A tryptophan sits partway along a helix, with a tyrosine about one turn before it and an aspartate one turn after. That large aromatic side chain is our landmark on today's target, subunit 6 of the eukaryotic cytochrome b-c1 complex. Facing it is a 94-residue minibinder. Every structure here is computed, and every verdict on binding is a prediction from a modelled interface, not a measurement.

Here is the target: MDDDPVDTKPTIEEACKPGCSQRWADYEACIKRVAASGDEEAHCTGQYLDFWKCVDVCAAKKIFAPLK

And here is the starting binder: GKYKLIGIYKAKSDKKKSSIIGMLMLESDKILVSVTILKSKKNKYYLKINTRYDPIIGKSPETVIEKVPDELNLSYDEIFDYAIDVAKKKLGLN

Backbone model:
């Protein structure tokens, strides 16, 4: 019970999302383009992962800066 | 294995208000794995593993917490190597 580590990253992730909002908008725009194209092989993987990498990098900078 | 290490982040020993002592991120193909390394008040190590998949495969993100076995008696740097190995398994790299 008292061995329940405190993970503050989820709260920091939410704080980081506004600064990454353009990447999410790019993902949503890609989704609309793919849906309209009818191309069954088209996808938005790059945009999706770009958003989450942006959030994770932001969170890490808030948690670990400066690092040695 | 084929993966890309996006980042490794390490905490100074004096970060006592949070259990987070490190983070790392690995990417392979259409999967992103983020590992948060936690040290509890009882000096036990946990890995909080978040796996995000390519939306084309329809999988929701997964979060798993795994305890690092005490008997391994890993040093600070060895914990990061252990966490990389765990993340590689989530990427399907053995």
């Amino acid at each position: 019970m008292d061995d329940d580590p405190v993970d503050t990253k989820p709260t920091i992730e939410e704080a980081c999302k506004p600064g990454c909002s353009q990447r999410w908008a790019d993902y949503e725009a890609c989704i609309k383009r793919v849906a309209a194209s009818g191309d069954e092989e088209a996808h938005c993987t790059g945009q999706y992962l770009d958003f989450w990498k942006c959030v994770d990098v932001c969170a890490a900078k808030k948690i670990f800066a400066p690092l040695k | 294995g084929k993966y890309k290490l996006i980042g490794i982040y390490k905490a100074k020993s004096d970060k006592k208000k949070s259990s987070i002592i490190g983070m790392l991120m690995l990417e392979s193909d259409k999967i992103l794995v983020s590992v948060t390394i936690l040290k509890s008040k009882k000096n036990k190590y946990y890995l909080k593993i978040n796996t995000r998949y390519d939306p084309i495969i329809g999988k929701s993100p997964e979060t798993v917490i795994e305890k690092v076995p005490d008997e391994l008696n890993l040093s600070y740097d060895e914990i990061f190597d252990y966490a990389i190995d765990v993340a590689k398994k989530k990427l399907g790299l053995n």

The binder lays its strands and loops across the target's helices, where our landmark is Trp52. Its Tyr9, Ile20 and Met23 gather around the target's Phe64, while its Ser19, Leu38 and Tyr46 meet the target's N-terminal loop, from Asp3 to Asp7. All mutations are in the binder, and each design is built on the best so far, which we call the current lead.

We begin on the fourth strand, where arginine 52 to tyrosine is predicted to improve binding. Both side chains rest against the target's Trp52, so the partner is unchanged, but an aromatic ring probably suits the tryptophan better than a flexible, charged chain does. Elsewhere, the binder's Ser34 picks up a hydrogen bond to the target's Lys9. This design becomes the current lead.

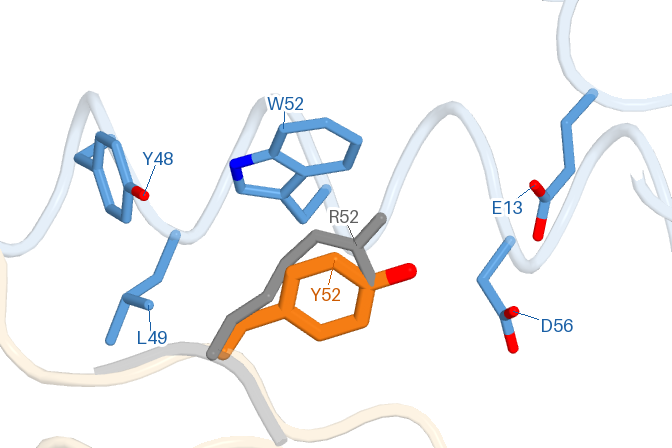
Arginine 52 to tyrosine near the target's Tyr48, Trp52 and Asp56, with the old side chain gray, the new one orange and target residues blue. In every panel, a dashed line is a polar contact in that particular model; the text follows the consensus of the predictions, so the two can differ.

With isoleucine 20 to glutamine and proline 61 to tyrosine, both in loops, the binder is predicted to associate as readily as the current lead. The glutamine keeps the isoleucine's contacts with the target's Ile63 and Phe64, gives up Lys9 and hydrogen bonds to Thr8. Position 61 stays at the fringe. Polar gains may offset lost packing, and we keep neither mutation.

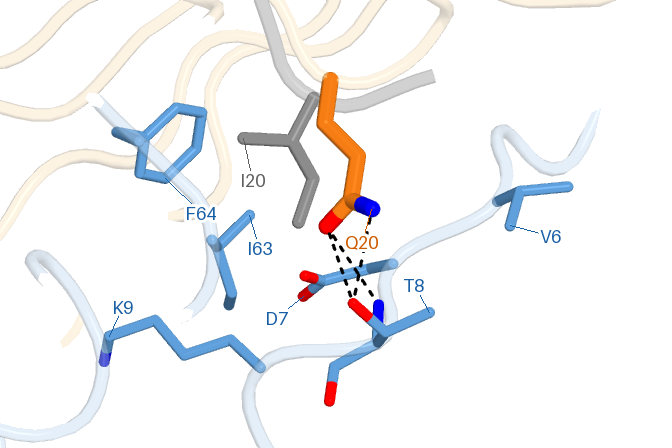
Isoleucine 20 to glutamine, with the target's Thr8, Lys9, Ile63 and Phe64.

Methionine 25 to isoleucine and serine 34 to threonine, on neighbouring strands, produce tighter predicted binding than the current lead. Position 25 stays on the target's Asp56 but trades Lys53 for the hydrophobic Val57. The threonine drops the serine's hydrogen bond to Lys9, keeps the one to Asp56 and now also packs against that aspartate. Beta-branched residues favor strands, which may help, though we cannot divide the credit. Both mutations go forward.

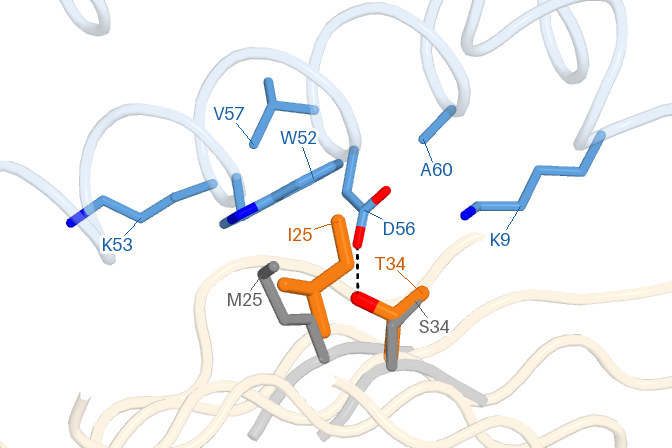
Methionine 25 to isoleucine and serine 34 to threonine, with the target's Lys53, Asp56 and Val57.

With isoleucine 20 to asparagine and glycine 22 to isoleucine, the binder appears in the model to hold the target less tightly. The asparagine hydrogen bonds to the target's Asp7 and the backbone of Thr8, and still touches Ile63, but it leaves Phe64, which glutamine could reach. Position 22, on the second strand, only grazes Phe64 either way. Lost hydrophobic cover is a plausible cause, as is added bulk at 22. The lead stands.

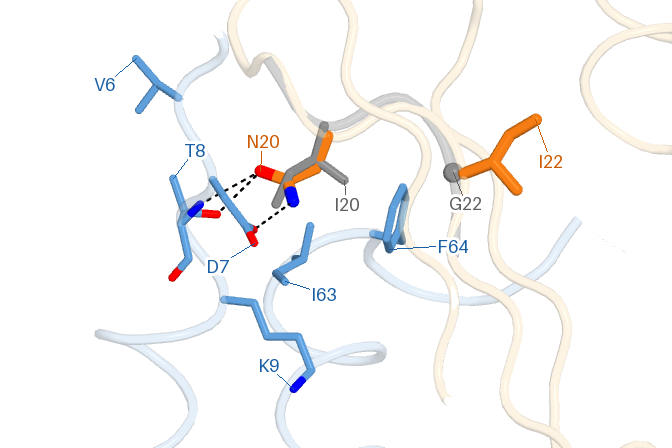
Isoleucine 20 to asparagine and glycine 22 to isoleucine, with the target's Asp7, Thr8, Ile63 and Phe64.

Lysine 17 to arginine, together with leucine 38 to glycine, is predicted to weaken binding. Position 17, in a loop, goes from marginal contact to nothing steady. On the third strand, the leucine lay against the target's Pro5 and Asp7, whereas glycine merely brushes Val6. The backbone hydrogen bond between the binder's Ser19 and the target's Val6 also disappears. We suspect the missing leucine, though this pair cannot prove it, and we discard both.

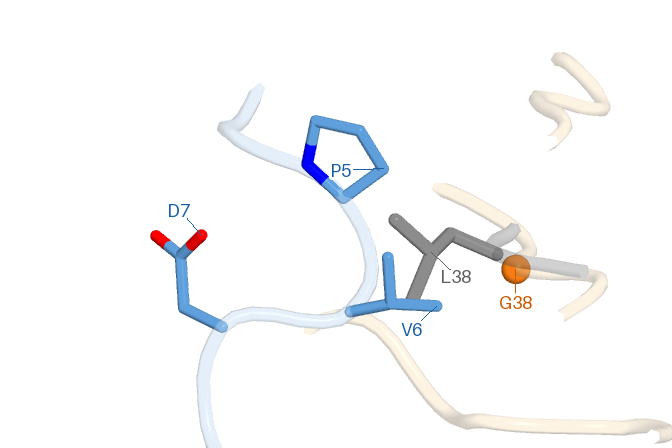
Leucine 38 to glycine, with the target's Pro5, Val6 and Asp7.

The variant carrying lysine 30 to arginine is expected to associate about as readily as the current lead. The lysine, in a loop, hardly reaches the target's Thr45 and Leu49, and the arginine settles against Thr45. That small addition at the rim brings no clear benefit, so the lysine stays.

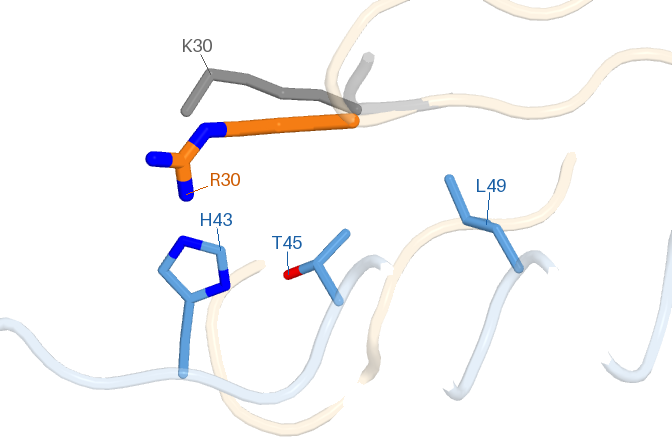
Lysine 30 to arginine, with the target's His43, Thr45 and Leu49.

Leucine 38 to alanine produces looser predicted binding than the current lead. Alanine still touches the target's Pro5 but loses Asp7, and once again the backbone pairing of the binder's Ser19 with the target's Val6 is gone. This time the position is isolated. Taken with the glycine design, it suggests that the leucine's bulk helps seat the target's N-terminal loop. We keep the leucine.

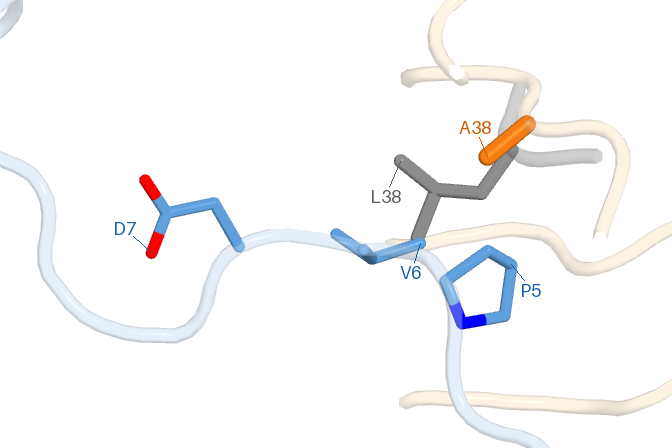
Leucine 38 to alanine, with the target's Pro5, Val6 and Asp7.

With lysine 30 to leucine and leucine 32 to tyrosine, the modelled binder appears to hold the target far less tightly. The new Leu30 rests on the target's Thr45. On the third strand, Tyr32 keeps the old contacts with the target's Trp52 and Lys53, adds Leu49, and hydrogen bonds to Asp56 and the Trp52 backbone. Meanwhile the binder's Ile6 loses the target's Lys53. The larger ring may crowd the helix, but neither mutation is tested alone. Notice that a design can add contacts and still fare worse. Both are dropped.

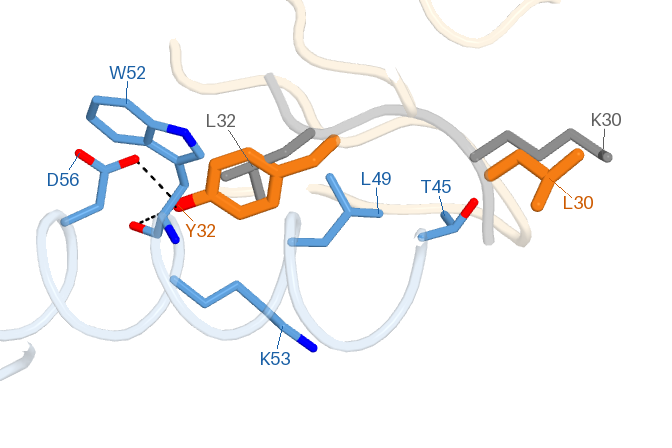
Leucine 32 to tyrosine and lysine 30 to leucine, with the target's Thr45, Leu49, Trp52, Lys53 and Asp56.

Aspartate 14 to glutamate, paired with lysine 48 to arginine, has no clear effect on predicted binding. Loop position 14 makes no lasting contact in either form. On the fourth strand, the arginine preserves the lysine's salt bridge to the target's Asp7 and adds packing on Pro10. Either positive side chain seems to serve, and the lead is unchanged.

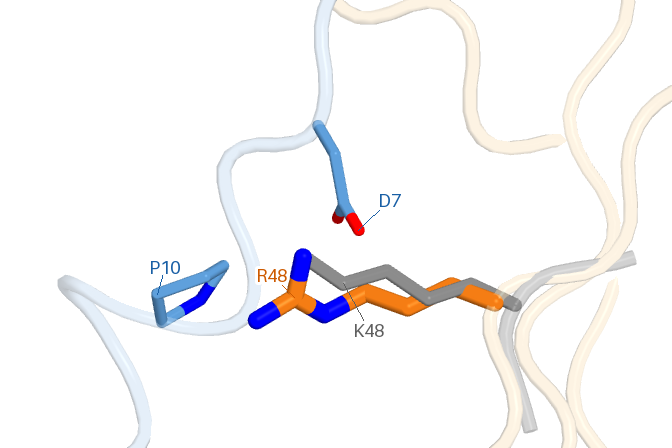
Lysine 48 to arginine, with the target's Asp7 and Pro10.

A binder with lysine 42 to tryptophan and proline 61 to glycine is predicted to associate as readily as the current lead. The tryptophan, in a loop, keeps the contact with the target's Asp3 and extends to Met1, while the glycine loses a faint touch on Tyr48. Chain ends are often mobile, so covering this one may be worth little. Neither mutation is kept.

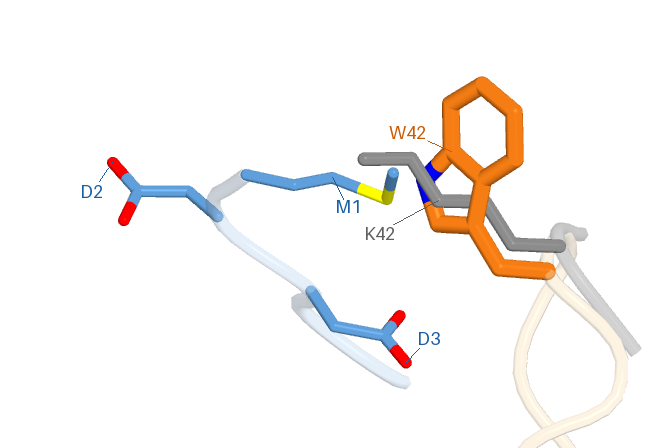
Lysine 42 to tryptophan, with the target's Met1, Asp2 and Asp3.

Proline 55 to aspartate produces predicted binding equivalent to the current lead's. The loop proline packs against the target's Thr45 and Tyr48, and the aspartate gives up both, only skimming Tyr27. Elsewhere, the binder's Tyr52 gains a hydrogen bond to the target's Asp56. That may compensate, or the proline's packing may matter little. We stay with proline.

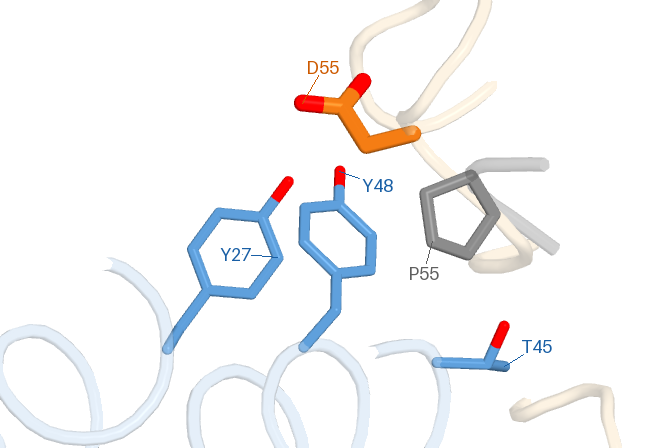
Proline 55 to aspartate, with the target's Tyr27, Thr45 and Tyr48.

With serine 13 to phenylalanine and proline 61 to leucine, the binder appears in the model to bind just as tightly. The serine scarcely meets the target's Ile63, while the phenylalanine reaches from its loop to Ala65 and Pro66. The leucine finds no steady partner. Extra hydrophobic contact near the target's other end seems to earn little too, and we keep neither.

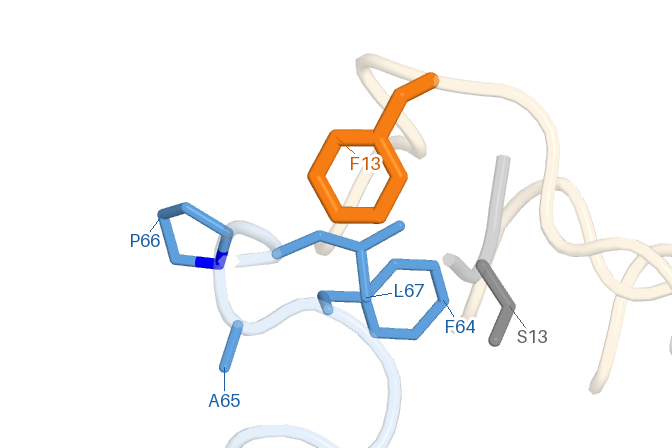
Serine 13 to phenylalanine, with the old binder laid onto the new pose, beside the target's Phe64, Ala65, Pro66 and Leu67.

Isoleucine 21 to threonine leaves predicted binding essentially unchanged. This second-strand position has only glancing contact with the target's Phe64 before and after, so its polarity probably matters little to the interface. The isoleucine remains.

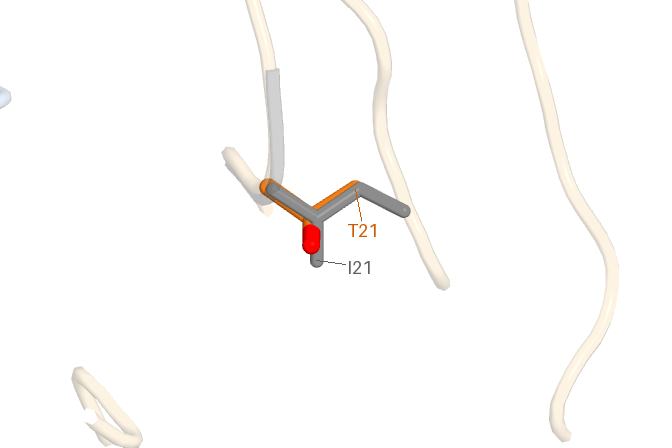
Isoleucine 21 to threonine, with no target residue close enough to be drawn.

The tyrosine 52 to glutamate variant is predicted to associate far less readily than the current lead. The glutamate still lies against the target's Trp52 and even hydrogen bonds to Tyr48. But the ring is gone, and a negative charge now sits near the target's Glu13 and Asp56. Those two changes together could explain why tyrosine beats arginine here and beats glutamate by a wide margin. We keep the tyrosine.

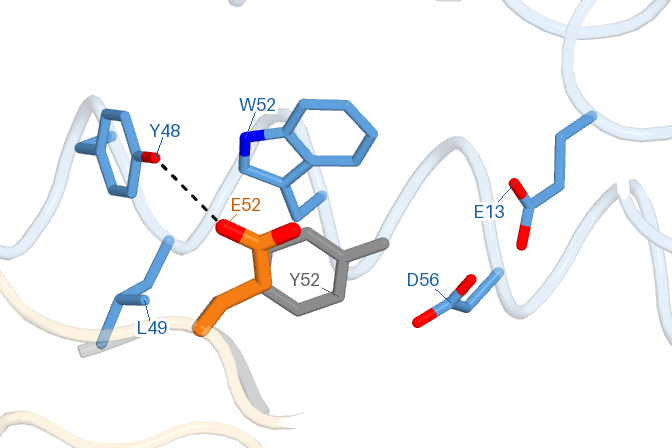
Tyrosine 52 to glutamate, with the target's Glu13, Tyr48, Trp52 and Asp56.

Lysine 48 to arginine, now on its own, produces predicted binding on a par with the current lead. The arginine keeps the salt bridge to the target's Asp7, adds another to Glu13 and touches Pro10, but it also approaches the positive Lys9. Attraction and repulsion may roughly cancel. The result agrees with the earlier pair, and the lysine stays.

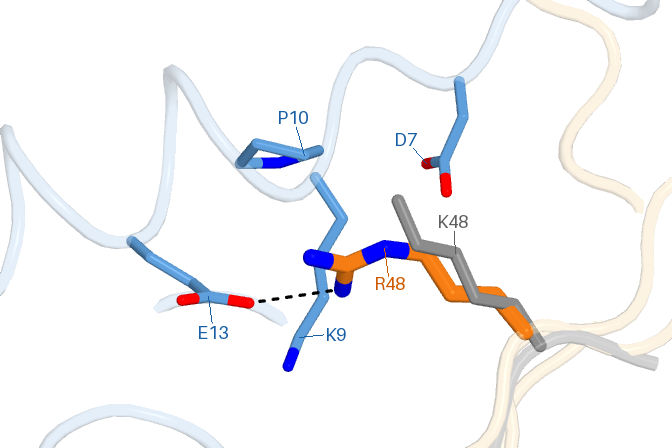
Lysine 48 to arginine, with the target's Asp7, Lys9, Pro10 and Glu13.

With alanine 11 to methionine, the modelled binder appears to bind just as tightly. The loop alanine is barely in reach of the target's Phe64, and the methionine packs against both it and Ile63. The binder's Tyr9, Ile20 and Met23 may already cover that patch well enough. We do not carry it forward.

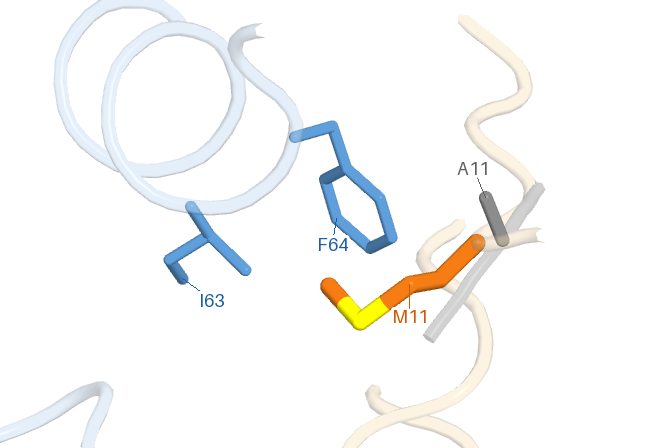
Alanine 11 to methionine, with the target's Ile63 and Phe64.

Lysine 10 to asparagine, with lysine 30 to aspartate, has no clear effect on predicted binding. Position 10, on the first strand, remains at the edge of the target's Phe64. The aspartate rests on the target's Thr45, much as arginine did, so position 30 seems to accept either charge. The lead stays as it is.

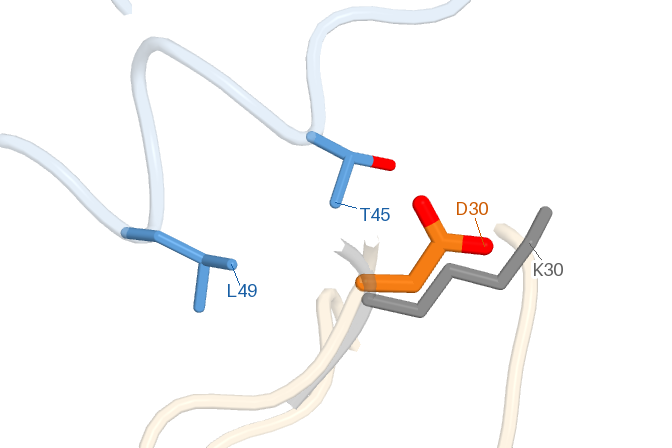
Lysine 30 to aspartate, with the target's Thr45 and Leu49.

A binder with glutamate 27 to arginine and tyrosine 53 to lysine is predicted to associate more readily than the current lead. On the second strand, the glutamate formed a salt bridge with the target's Lys53. The arginine pairs with Asp50 instead and packs on Leu49. The binder's loop position 53 only brushes the target's Tyr48 and Leu49 in either form, while its Ser60 gains a hydrogen bond to Tyr48. Both mutations make the binder more positive, which may suit this acid-rich target, but neither is isolated. We keep both.

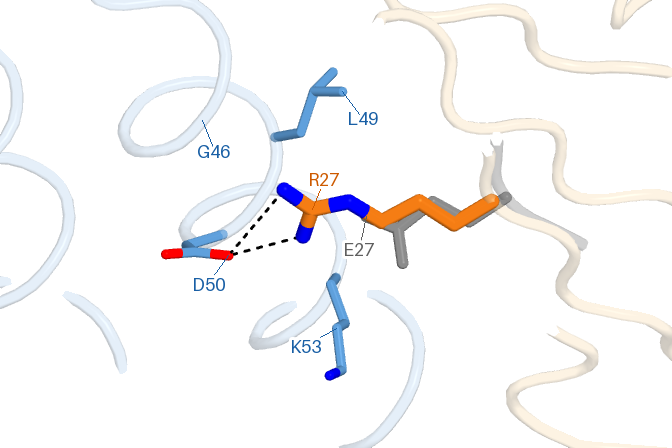
Glutamate 27 to arginine, with the target's Gly46, Leu49, Asp50 and Lys53.

That design is our best overall. It carries Ile25, Arg27, Thr34, Tyr52 and Lys53, its modelled interface is a confident one, and its predicted binding is far better than at the start.

Here is its sequence: GKYKLIGIYKAKSDKKKSSIIGMLILRSDKILVTVTILKSKKNKYYLKINTYKDPIIGKSPETVIEKVPDELNLSYDEIFDYAIDVAKKKLGLN

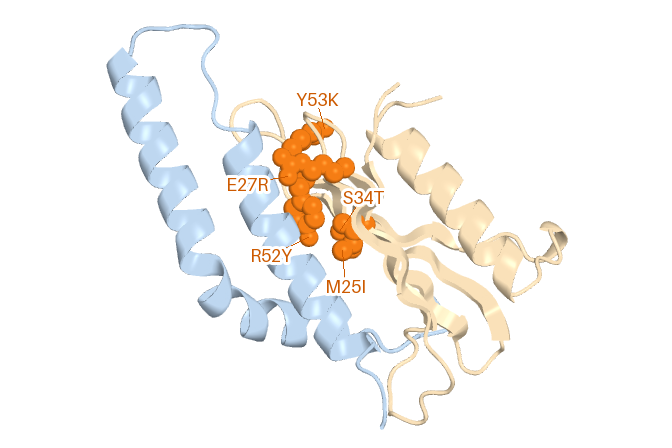
The whole final complex, with the target pale blue, the binder pale orange and the side chains that differ from the start as orange spheres.

So what does this target want? The predictions favor an aromatic ring at binder position 52, against the target's Trp52, with a leucine at 32 alongside. They favor the beta-branched pair Ile25 and Thr34 over the target's Asp56 and Val57, and Arg27 facing the target's Asp50, in company with the binder's Lys53. Along the target's N-terminal loop, they favor a bulky hydrophobic residue at 38 and accept either lysine or arginine at 48, opposite Asp7. At 20, they favor a side chain that reaches the target's Phe64, joining the binder's Tyr9 and Met23.

They argue against an acid at 52 and against shrinking 38. More tentatively, since these came in pairs, they argue against tyrosine at 32 with leucine at 30, and asparagine at 20 with isoleucine at 22. Extra contacts from rim positions such as 11, 13, 30 and 42 bring no clear predicted gain. What the predictions reward is fit and charge along the target's central helical face, with its N-terminal loop held in place.